Researcher: The site on this Vibrio phage protein mixes nonpolar side chains with histidines and acidic groups, so a nanobody has to bury greasy surface without stranding the polar atoms beside it.

The target is: MNMIAVDKFLPTLRTMVSDRIVLEMKTAIVRAAITFCRKSQAIIHQRTIDLISAGETVNVVEGSDENRNHPGSIKAAKVLGIQSHGQSLLPGMDYIMTGLDAARFYKDACHVQFVSVVEPKPDTRYVPETLLSDWCDIICHGAAAILDSEKTDPESQLTPYHEREFTEGIRRAYRWRIETFPELNPSPERRRREFF

The starting nanobody is: QVQLVESGGGLVQPGGSLRLSCAASGFALSDQGTYWVRQAPGKGPEWLSHMSADGKKIKYTDSVKGRFTISRDNAKNTLYLQMNSLKPDDTAVYYCVAPDRSRPFGEYWGQGTQVTVSS

Co-folded model of the target and the binder:
Amino acid sequence: MNMIAVDKFLPTLRTMVSDRIVLEMKTAIVRAAITFCRKSQAIIHQRTIDLISAGETVNVVEGSDENRNHPGSIKAAKVLGIQSHGQSLLPGMDYIMTGLDAARFYKDACHVQFVSVVEPKPDTRYVPETLLSDWCDIICHGAAAILDSEKTDPESQLTPYHEREFTEGIRRAYRWRIETFPELNPSPERRRREFF
Amino acid sequence: QVQLVESGGGLVQPGGSLRLSCAASGFALSDQGTYWVRQAPGKGPEWLSHMSADGKKIKYTDSVKGRFTISRDNAKNTLYLQMNSLKPDDTAVYYCVAPDRSRPFGEYWGQGTQVTVSS
Repeated sequence: MNMIAVDKFLPTLRTMVSDRIVLEMKTAIVRAAITFCRKSQAIIHQRTIDLISAGETVNVVEGSDENRNHPGSIKAAKVLGIQSHGQSLLPGMDYIMTGLDAARFYKDACHVQFVSVVEPKPDTRYVPETLLSDWCDIICHGAAAILDSEKTDPESQLTPYHEREFTEGIRRAYRWRIETFPELNPSPERRRREFF
Repeated sequence: QVQLVESGGGLVQPGGSLRLSCAASGFALSDQGTYWVRQAPGKGPEWLSHMSADGKKIKYTDSVKGRFTISRDNAKNTLYLQMNSLKPDDTAVYYCVAPDRSRPFGEYWGQGTQVTVSS
């Protein structure tokens, strides 16, 4: 997973806001990126662990090779699935999440694959590069909405516009995610029988 | 385009030996960890052995430890499984597996090679 400096969003955000300190703008960008990642699920992290012992707790994201260049810049937001040899492991039977990034295994498991949604940490200087390349304008609208809402007079005519663009952008990104990676979508359950 | 092609399977008597090969194309075996997996009739897949990308970490499941040896030839981009002291319980289709990072839970599997151990 390639990481990029939060500073790279500033040229776009500056087209939407003015007279703001760089630190305030970068903080707003990260807050918007966190909300975007949580709601859109656009940033997916994968990890494989060869062997896990019964009783062992493992991290899903922390310490992964995928984030070795900028350790501590991202964290798990939601685990979407855990598989062993292509078979889904069941929470409560095979493992239990003891935190957002921690899974304790009840049984020995091998060739365990973890897929999770990740988000930037609140104090990060680096975010996944695809946020810039694919979603920059959406995130900057979210940041602009945050910055405008923090004014002493919140009647800015632009805040509702930025919030709408952010919300609609998130919905488009989520649709992209469910269409691009249908493997991660919940399976429908059908318990009802048809009646005449 | 990524491909994994297993070969070297066949019919062998109990106590015999076989060497399986997995020729990889479209990626280098030295860039990622690779696995041997088998599937016996009517059973789920069984992970057998793993070799890390740098070749320094090698692991075996208990049922094959001491009998099977994983190795790799980077120049030929080929993974091997030397199987000695074969038992009827080793009868299965044998696959090599590599991660596919482009898909969630993604893996590349070969077509498999049949190993039959019987008198």

Modeller: All structures and binding effects here are computed, not measured. Numbering runs sequentially along each chain, without an antibody scheme. Each mutant is compared with the template, meaning the best design so far.

Researcher: The binder's D100, in CDR3, only grazes the target's Q46. What does D100Y do?

Modeller: Predicted affinity is lower, and the mutant has no reliable pose. So faint a contact does not explain the loss. The aspartate may help shape the loop, or tyrosine may be too large.

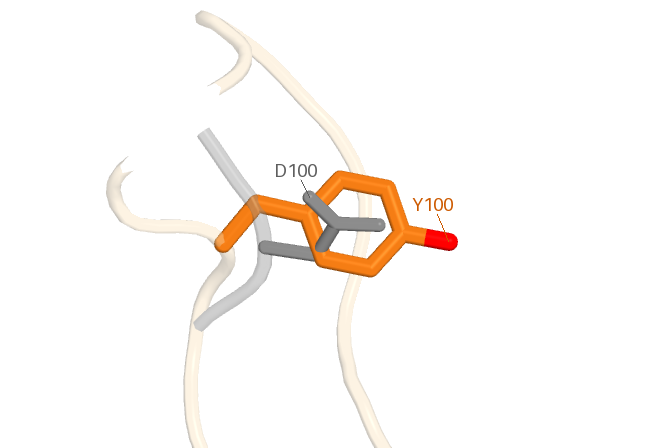
Close-up of D100Y, with no target residue near enough to draw; throughout the close-ups, old side chains are gray, new ones orange and target residues blue. These views use one predicted model apiece and draw its polar contacts as dashes; the discussion ignores those that don't recur across predictions.

Researcher: What about Y35R with R103K? Y35, in CDR1, rests against the target's H111. R103, in CDR3, hydrogen-bonds to the target's Q46 and T180 backbone, lies against F181 and forms a salt bridge with E183.

Modeller: This mutant comes out behind in the prediction. R35 hydrogen-bonds to the target's H85 and H111, but K103 keeps only a faint contact with Q46. Lysine preserves the charge, yet probably cannot replace arginine's broad, flat guanidinium group, though the pairing leaves the cause uncertain.

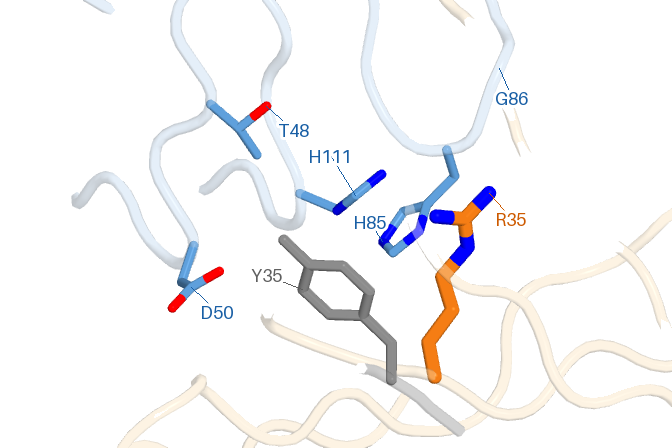
Close-up of Y35R with target residues D50, H85 and H111.

Researcher: How do P104M and G106L fare together in CDR3? P104 nestles against the target's V115, F181 and L184, while G106 just brushes Q46 and Q113.

Modeller: The modelled interaction gets much weaker, with no dependable placement. Proline restricts the backbone and glycine permits unusual turns, so either change could disturb the loop's shape.

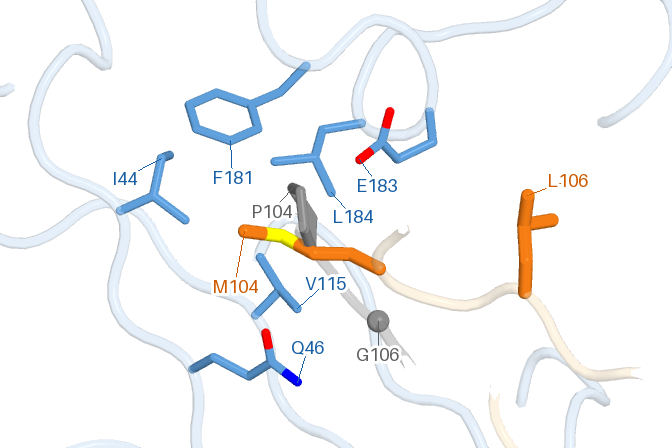
Close-up of P104M and G106L with target residues Q46, V115, F181 and L184.

Researcher: The binder's E107, also in CDR3, hydrogen-bonds to the target's H111. What happens with E107M?

Modeller: It falls behind in the prediction, and its pose is uncertain. Methionine is similar in length but a poor hydrogen-bond partner, which may not suit these polar surroundings.

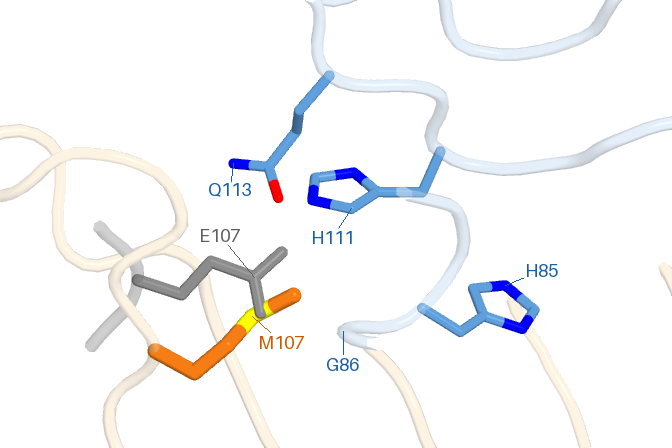
Close-up of E107M with target residues H85, H111 and Q113.

Researcher: And Y35V with K59L? Y35 leans on the target's H111, and K59, in CDR2, on its L51.

Modeller: Predicted affinity drops. L59 still meets L51, while V35 touches the target's H85 instead of H111. A short valine may cover the histidines less well than a ring does, but the lysine could matter too.

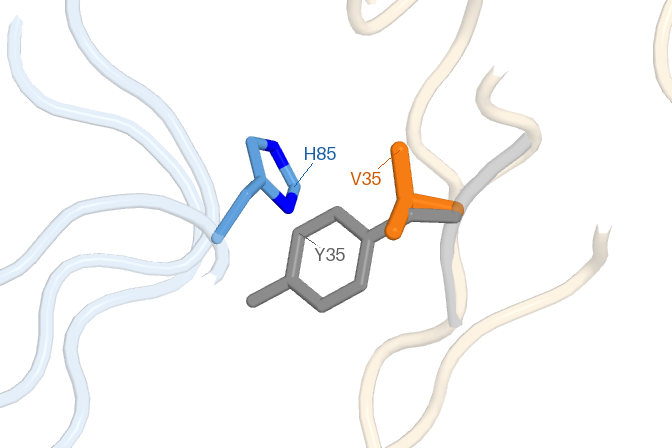
Close-up of Y35V with target residue H85.

Researcher: Suppose CDR3 takes R101L and R103Q. R101 bonds to the target's Q46 through its backbone and pairs with E66. R103 engages the target's Q46, T180, F181 and E183.

Modeller: The modelled interaction gets weaker, and no trustworthy pose emerges. Neither new residue can form a salt bridge, a plausible cost beside two glutamates, although the shares cannot be separated.

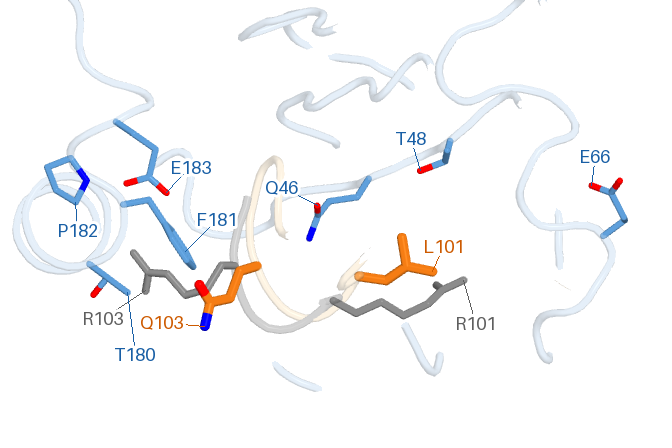
Close-up of R101L and R103Q with target residues Q46, E66, T180 and E183.

Researcher: The binder's K57, in CDR2, has no lasting contact with the target. What does K57L do?

Modeller: Predicted affinity is much higher, and this mutant becomes the template. L57 settles against the target's D50 and L51. Elsewhere, the binder's Y35 gains a hydrogen bond to the backbone of the target's H85, and the binder's H50 now rests on that histidine. Leucine probably supplies a compact nonpolar surface for L51 where the flexible, charged lysine stayed unengaged.

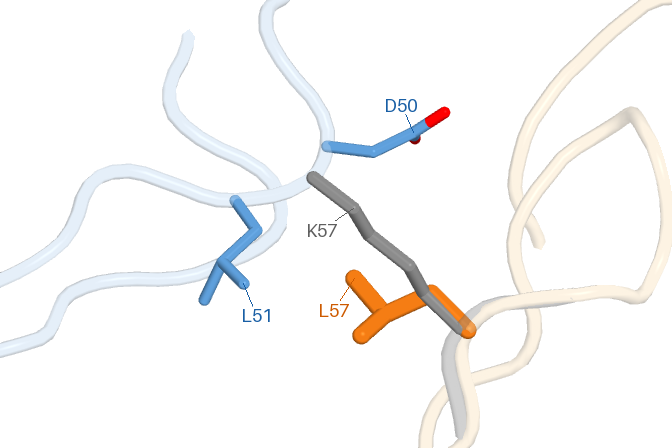
Close-up of K57L with target residues D50 and L51.

Researcher: With L57 in place, what about Y35F and E107R? Y35 has that new bond and lies against the target's H85 and H111. E107 now only skims H85, G86 and Q113.

Modeller: The pair comes out behind in the prediction. F35 keeps both histidine contacts but, lacking the hydroxyl, loses the bond. R107 hydrogen-bonds to the target's Q83 and Q113 and touches G86. Those additions may fail to repay the lost bond, or the arginine may carry its own cost.

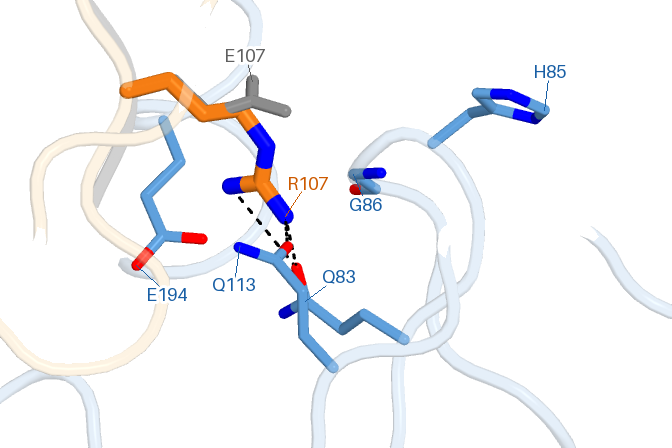
Close-up of E107R with target residues Q83, G86 and Q113.

Researcher: How about R101L with S102Y in CDR3? R101 has its backbone bond to the target's Q46, and S102 lightly touches F181.

Modeller: Predicted affinity is far lower, and the binder cannot be placed with confidence. Leucine can in principle keep a backbone bond, so altered loop shape or crowding by tyrosine may be responsible. R101L has now appeared in two unfavorable pairs, though never alone.

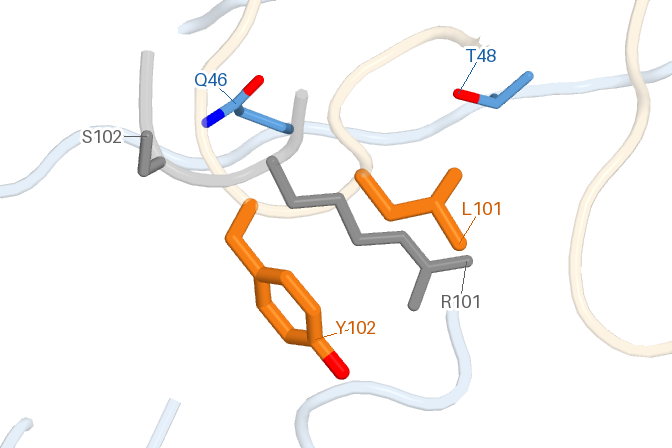
Close-up of R101L and S102Y with target residues Q46 and T48.

Researcher: What follows from Y35L with A53V? Y35 bonds to the target's H85 and packs against it and H111, while A53, in CDR2, hardly reaches D50.

Modeller: The modelled interaction weakens sharply. L35 touches both histidines without the bond, and V53 remains marginal. The binder's H50 trades those histidines for the target's D50 and C110, its W47 picks up C110, and L57 loses D50. That rearrangement suggests a poorer fit across the patch.

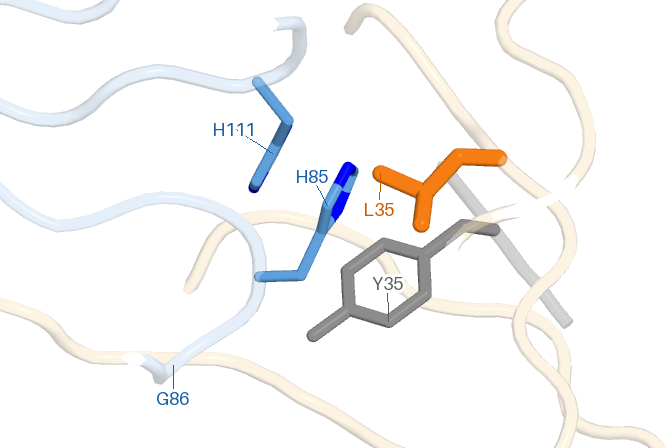
Close-up of Y35L with target residues H85, G86 and H111.

Researcher: Consider Y35H with F105L. Y35 sits on the same two histidines. F105, in CDR3, lies across the target's G81, I82, Q83, Q113, V115 and L184.

Modeller: Predicted affinity is lower, and the binder adopts another pose. H35 bonds to the backbone of the target's D19 and touches R20 and I21, while L105 meets L10, R14 and V22. Shrinking two aromatic residues may leave too little to hold the original site.

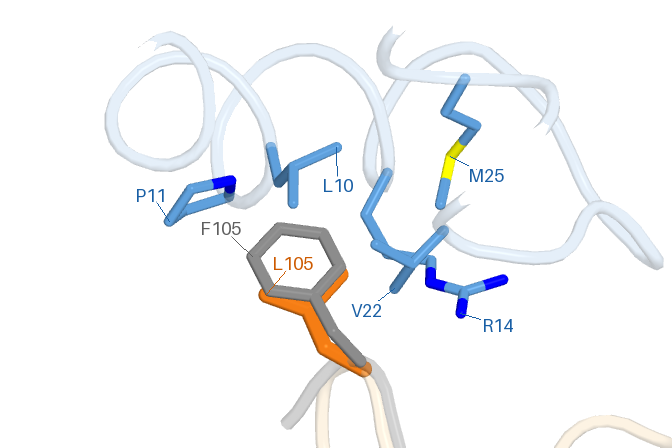
Close-up of F105L with target residues L10, R14 and V22.

Researcher: And Y35F with H50N? Y35 and the binder's H50, in CDR2, each hydrogen-bond to the target's H85 and press against both H85 and H111.

Modeller: That mutant comes out far behind in the prediction. F35 retains the packing, but N50 touches only the target's C110. Both bonds to H85 are gone, and asparagine probably cannot fill the space of the imidazole ring.

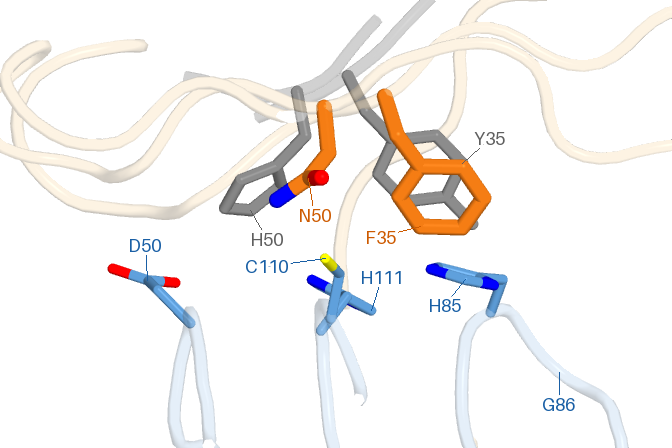
Close-up of H50N and Y35F with target residues H85, C110 and H111.

Researcher: What do L57P and E107I do? L57 lies against the target's D50 and L51, and E107 grazes H85, G86 and Q113.

Modeller: The modelled interaction is much weaker, and the pose shifts. P57 has no persistent contact, I107 only brushes the target's G86, H111 and Q113, and the binder's Y35 and H50 both let go of H85. This looks like the undoing of what leucine brought, though isoleucine may contribute.

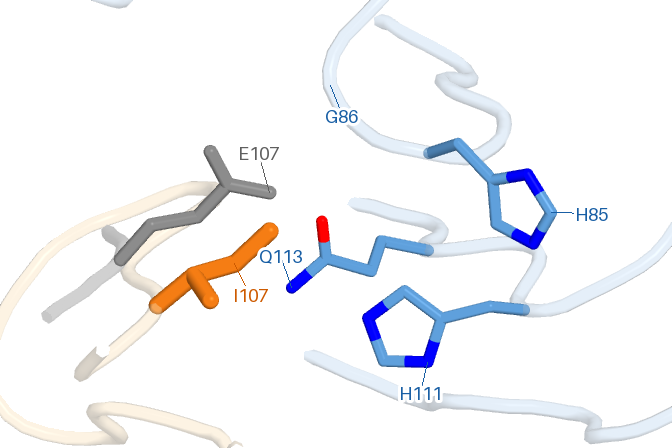
Close-up of E107I with target residues H85, G86, H111 and Q113.

Researcher: G33, in CDR1, is in faint contact with the target's D50 and H111, and G106 with its Q113. What about G33D with G106R?

Modeller: Predicted affinity goes down, with the binder in a different pose. D33 lies against the target's D19, putting like charges together, and R106 finds no stable partner. The original site may have trouble accommodating a large or charged group in place of either glycine.

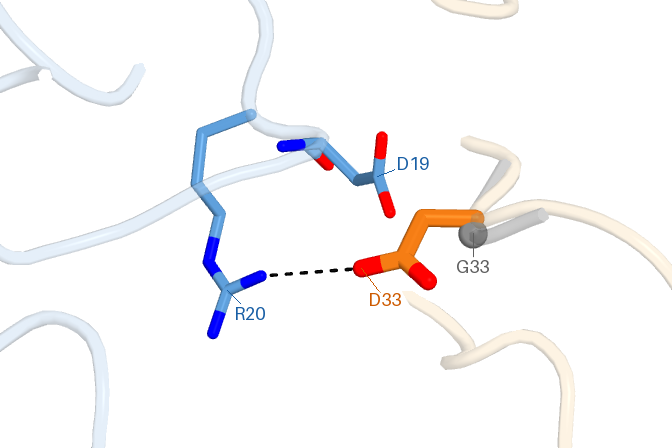
Close-up of G33D with target residues D19 and R20.

Researcher: And G33P with E107Q? G33 skims the target's D50 and H111, and E107 its H85, G86 and Q113.

Modeller: This mutant comes out far ahead in the prediction and becomes the template. P33 packs against H111, while Q107 only grazes H85 and G86. The binder's H50 gains a bond to the target's D50 and a contact with C110, and the F105 backbone bonds to Q46. Y35 loses its bond to H85, and the binder's S52 leaves D50. Proline may stiffen CDR1 while adding nonpolar contact, and glutamine removes a charge while staying polar. Neither can be credited alone.

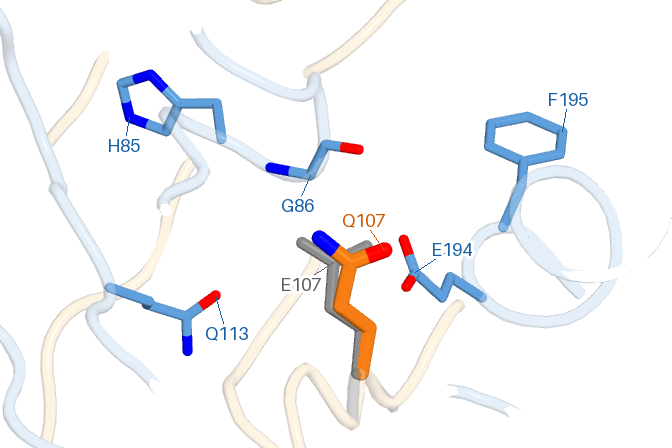
Close-up of E107Q with target residues H85, G86 and Q113.

Researcher: From there, what happens with P33A and Q107E? P33 rests on the target's H111, and Q107 brushes H85 and G86.

Modeller: Predicted affinity is much lower, and the binder docks differently. A33 touches the target's D19 and bonds to it through the backbone, while E107 meets I21 and V22 and bonds to the V22 backbone. The proline ring, the neutral amide or both seem to favor the template's pose.

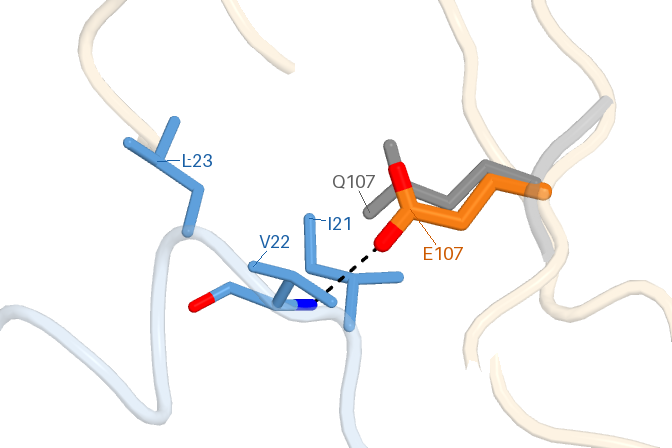
Close-up of Q107E with target residues I21, V22 and L23.

Researcher: L57 packs against the target's D50 and L51. What does L57W do?

Modeller: The modelled interaction gets far weaker, leaving no credible pose. Tryptophan is probably too bulky, suggesting that shape matters here as well as hydrophobicity.

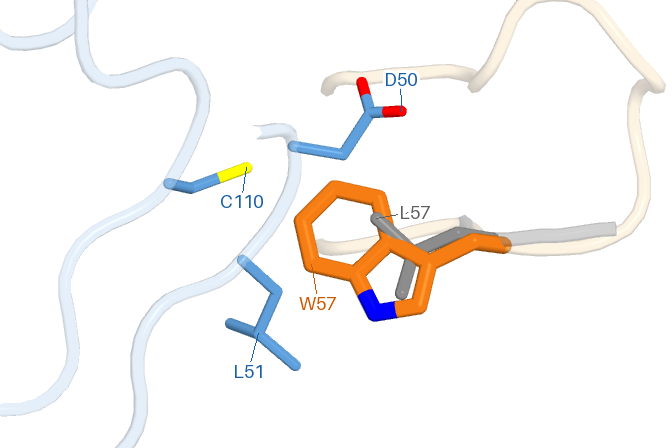
Close-up of L57W with target residues D50, L51 and C110.

Researcher: Which design is best overall?

Modeller: The one carrying G33P, K57L and E107Q. Its predicted affinity is far higher than the start's, and its interface is modelled with confidence.

Its sequence is: QVQLVESGGGLVQPGGSLRLSCAASGFALSDQPTYWVRQAPGKGPEWLSHMSADGKLIKYTDSVKGRFTISRDNAKNTLYLQMNSLKPDDTAVYYCVAPDRSRPFGQYWGQGTQVTVSS

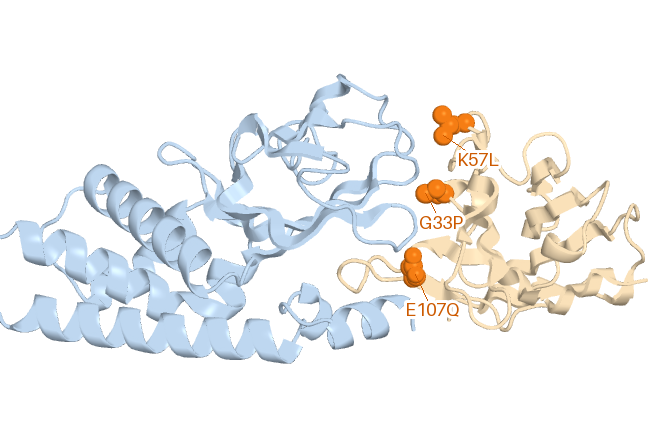
The whole final complex, with the target pale blue, the binder pale orange and the side chains that differ from the start as orange spheres.

Researcher: What does this target want from a binder?

Modeller: The predictions favor covering two patches. On one, the binder's R103 reaches the target's T180, F181 and E183, while rigid P104 and aromatic F105 cover the surface around V115 and L184, with the F105 backbone bonded to Q46.

On the other, the binder's P33, Y35, H50 and framework W47 surround the target's H85, C110 and H111, with H50 hydrogen-bonding to D50 and H85. Tyrosine is favored at 35, although its hydrogen bond is absent from the best design. A medium-sized nonpolar side chain at binder position 57 meets the target's L51, with K59 alongside. Neutral, polar glutamine suits 107, at least together with P33.

The predictions argue against tryptophan at 57, tyrosine at 100 and methionine at 107. Less certainly, since the changes came in pairs, they disfavor shrinking the rings at 35, 50 and 105, replacing P104 or the CDR3 arginines, and enlarging G106.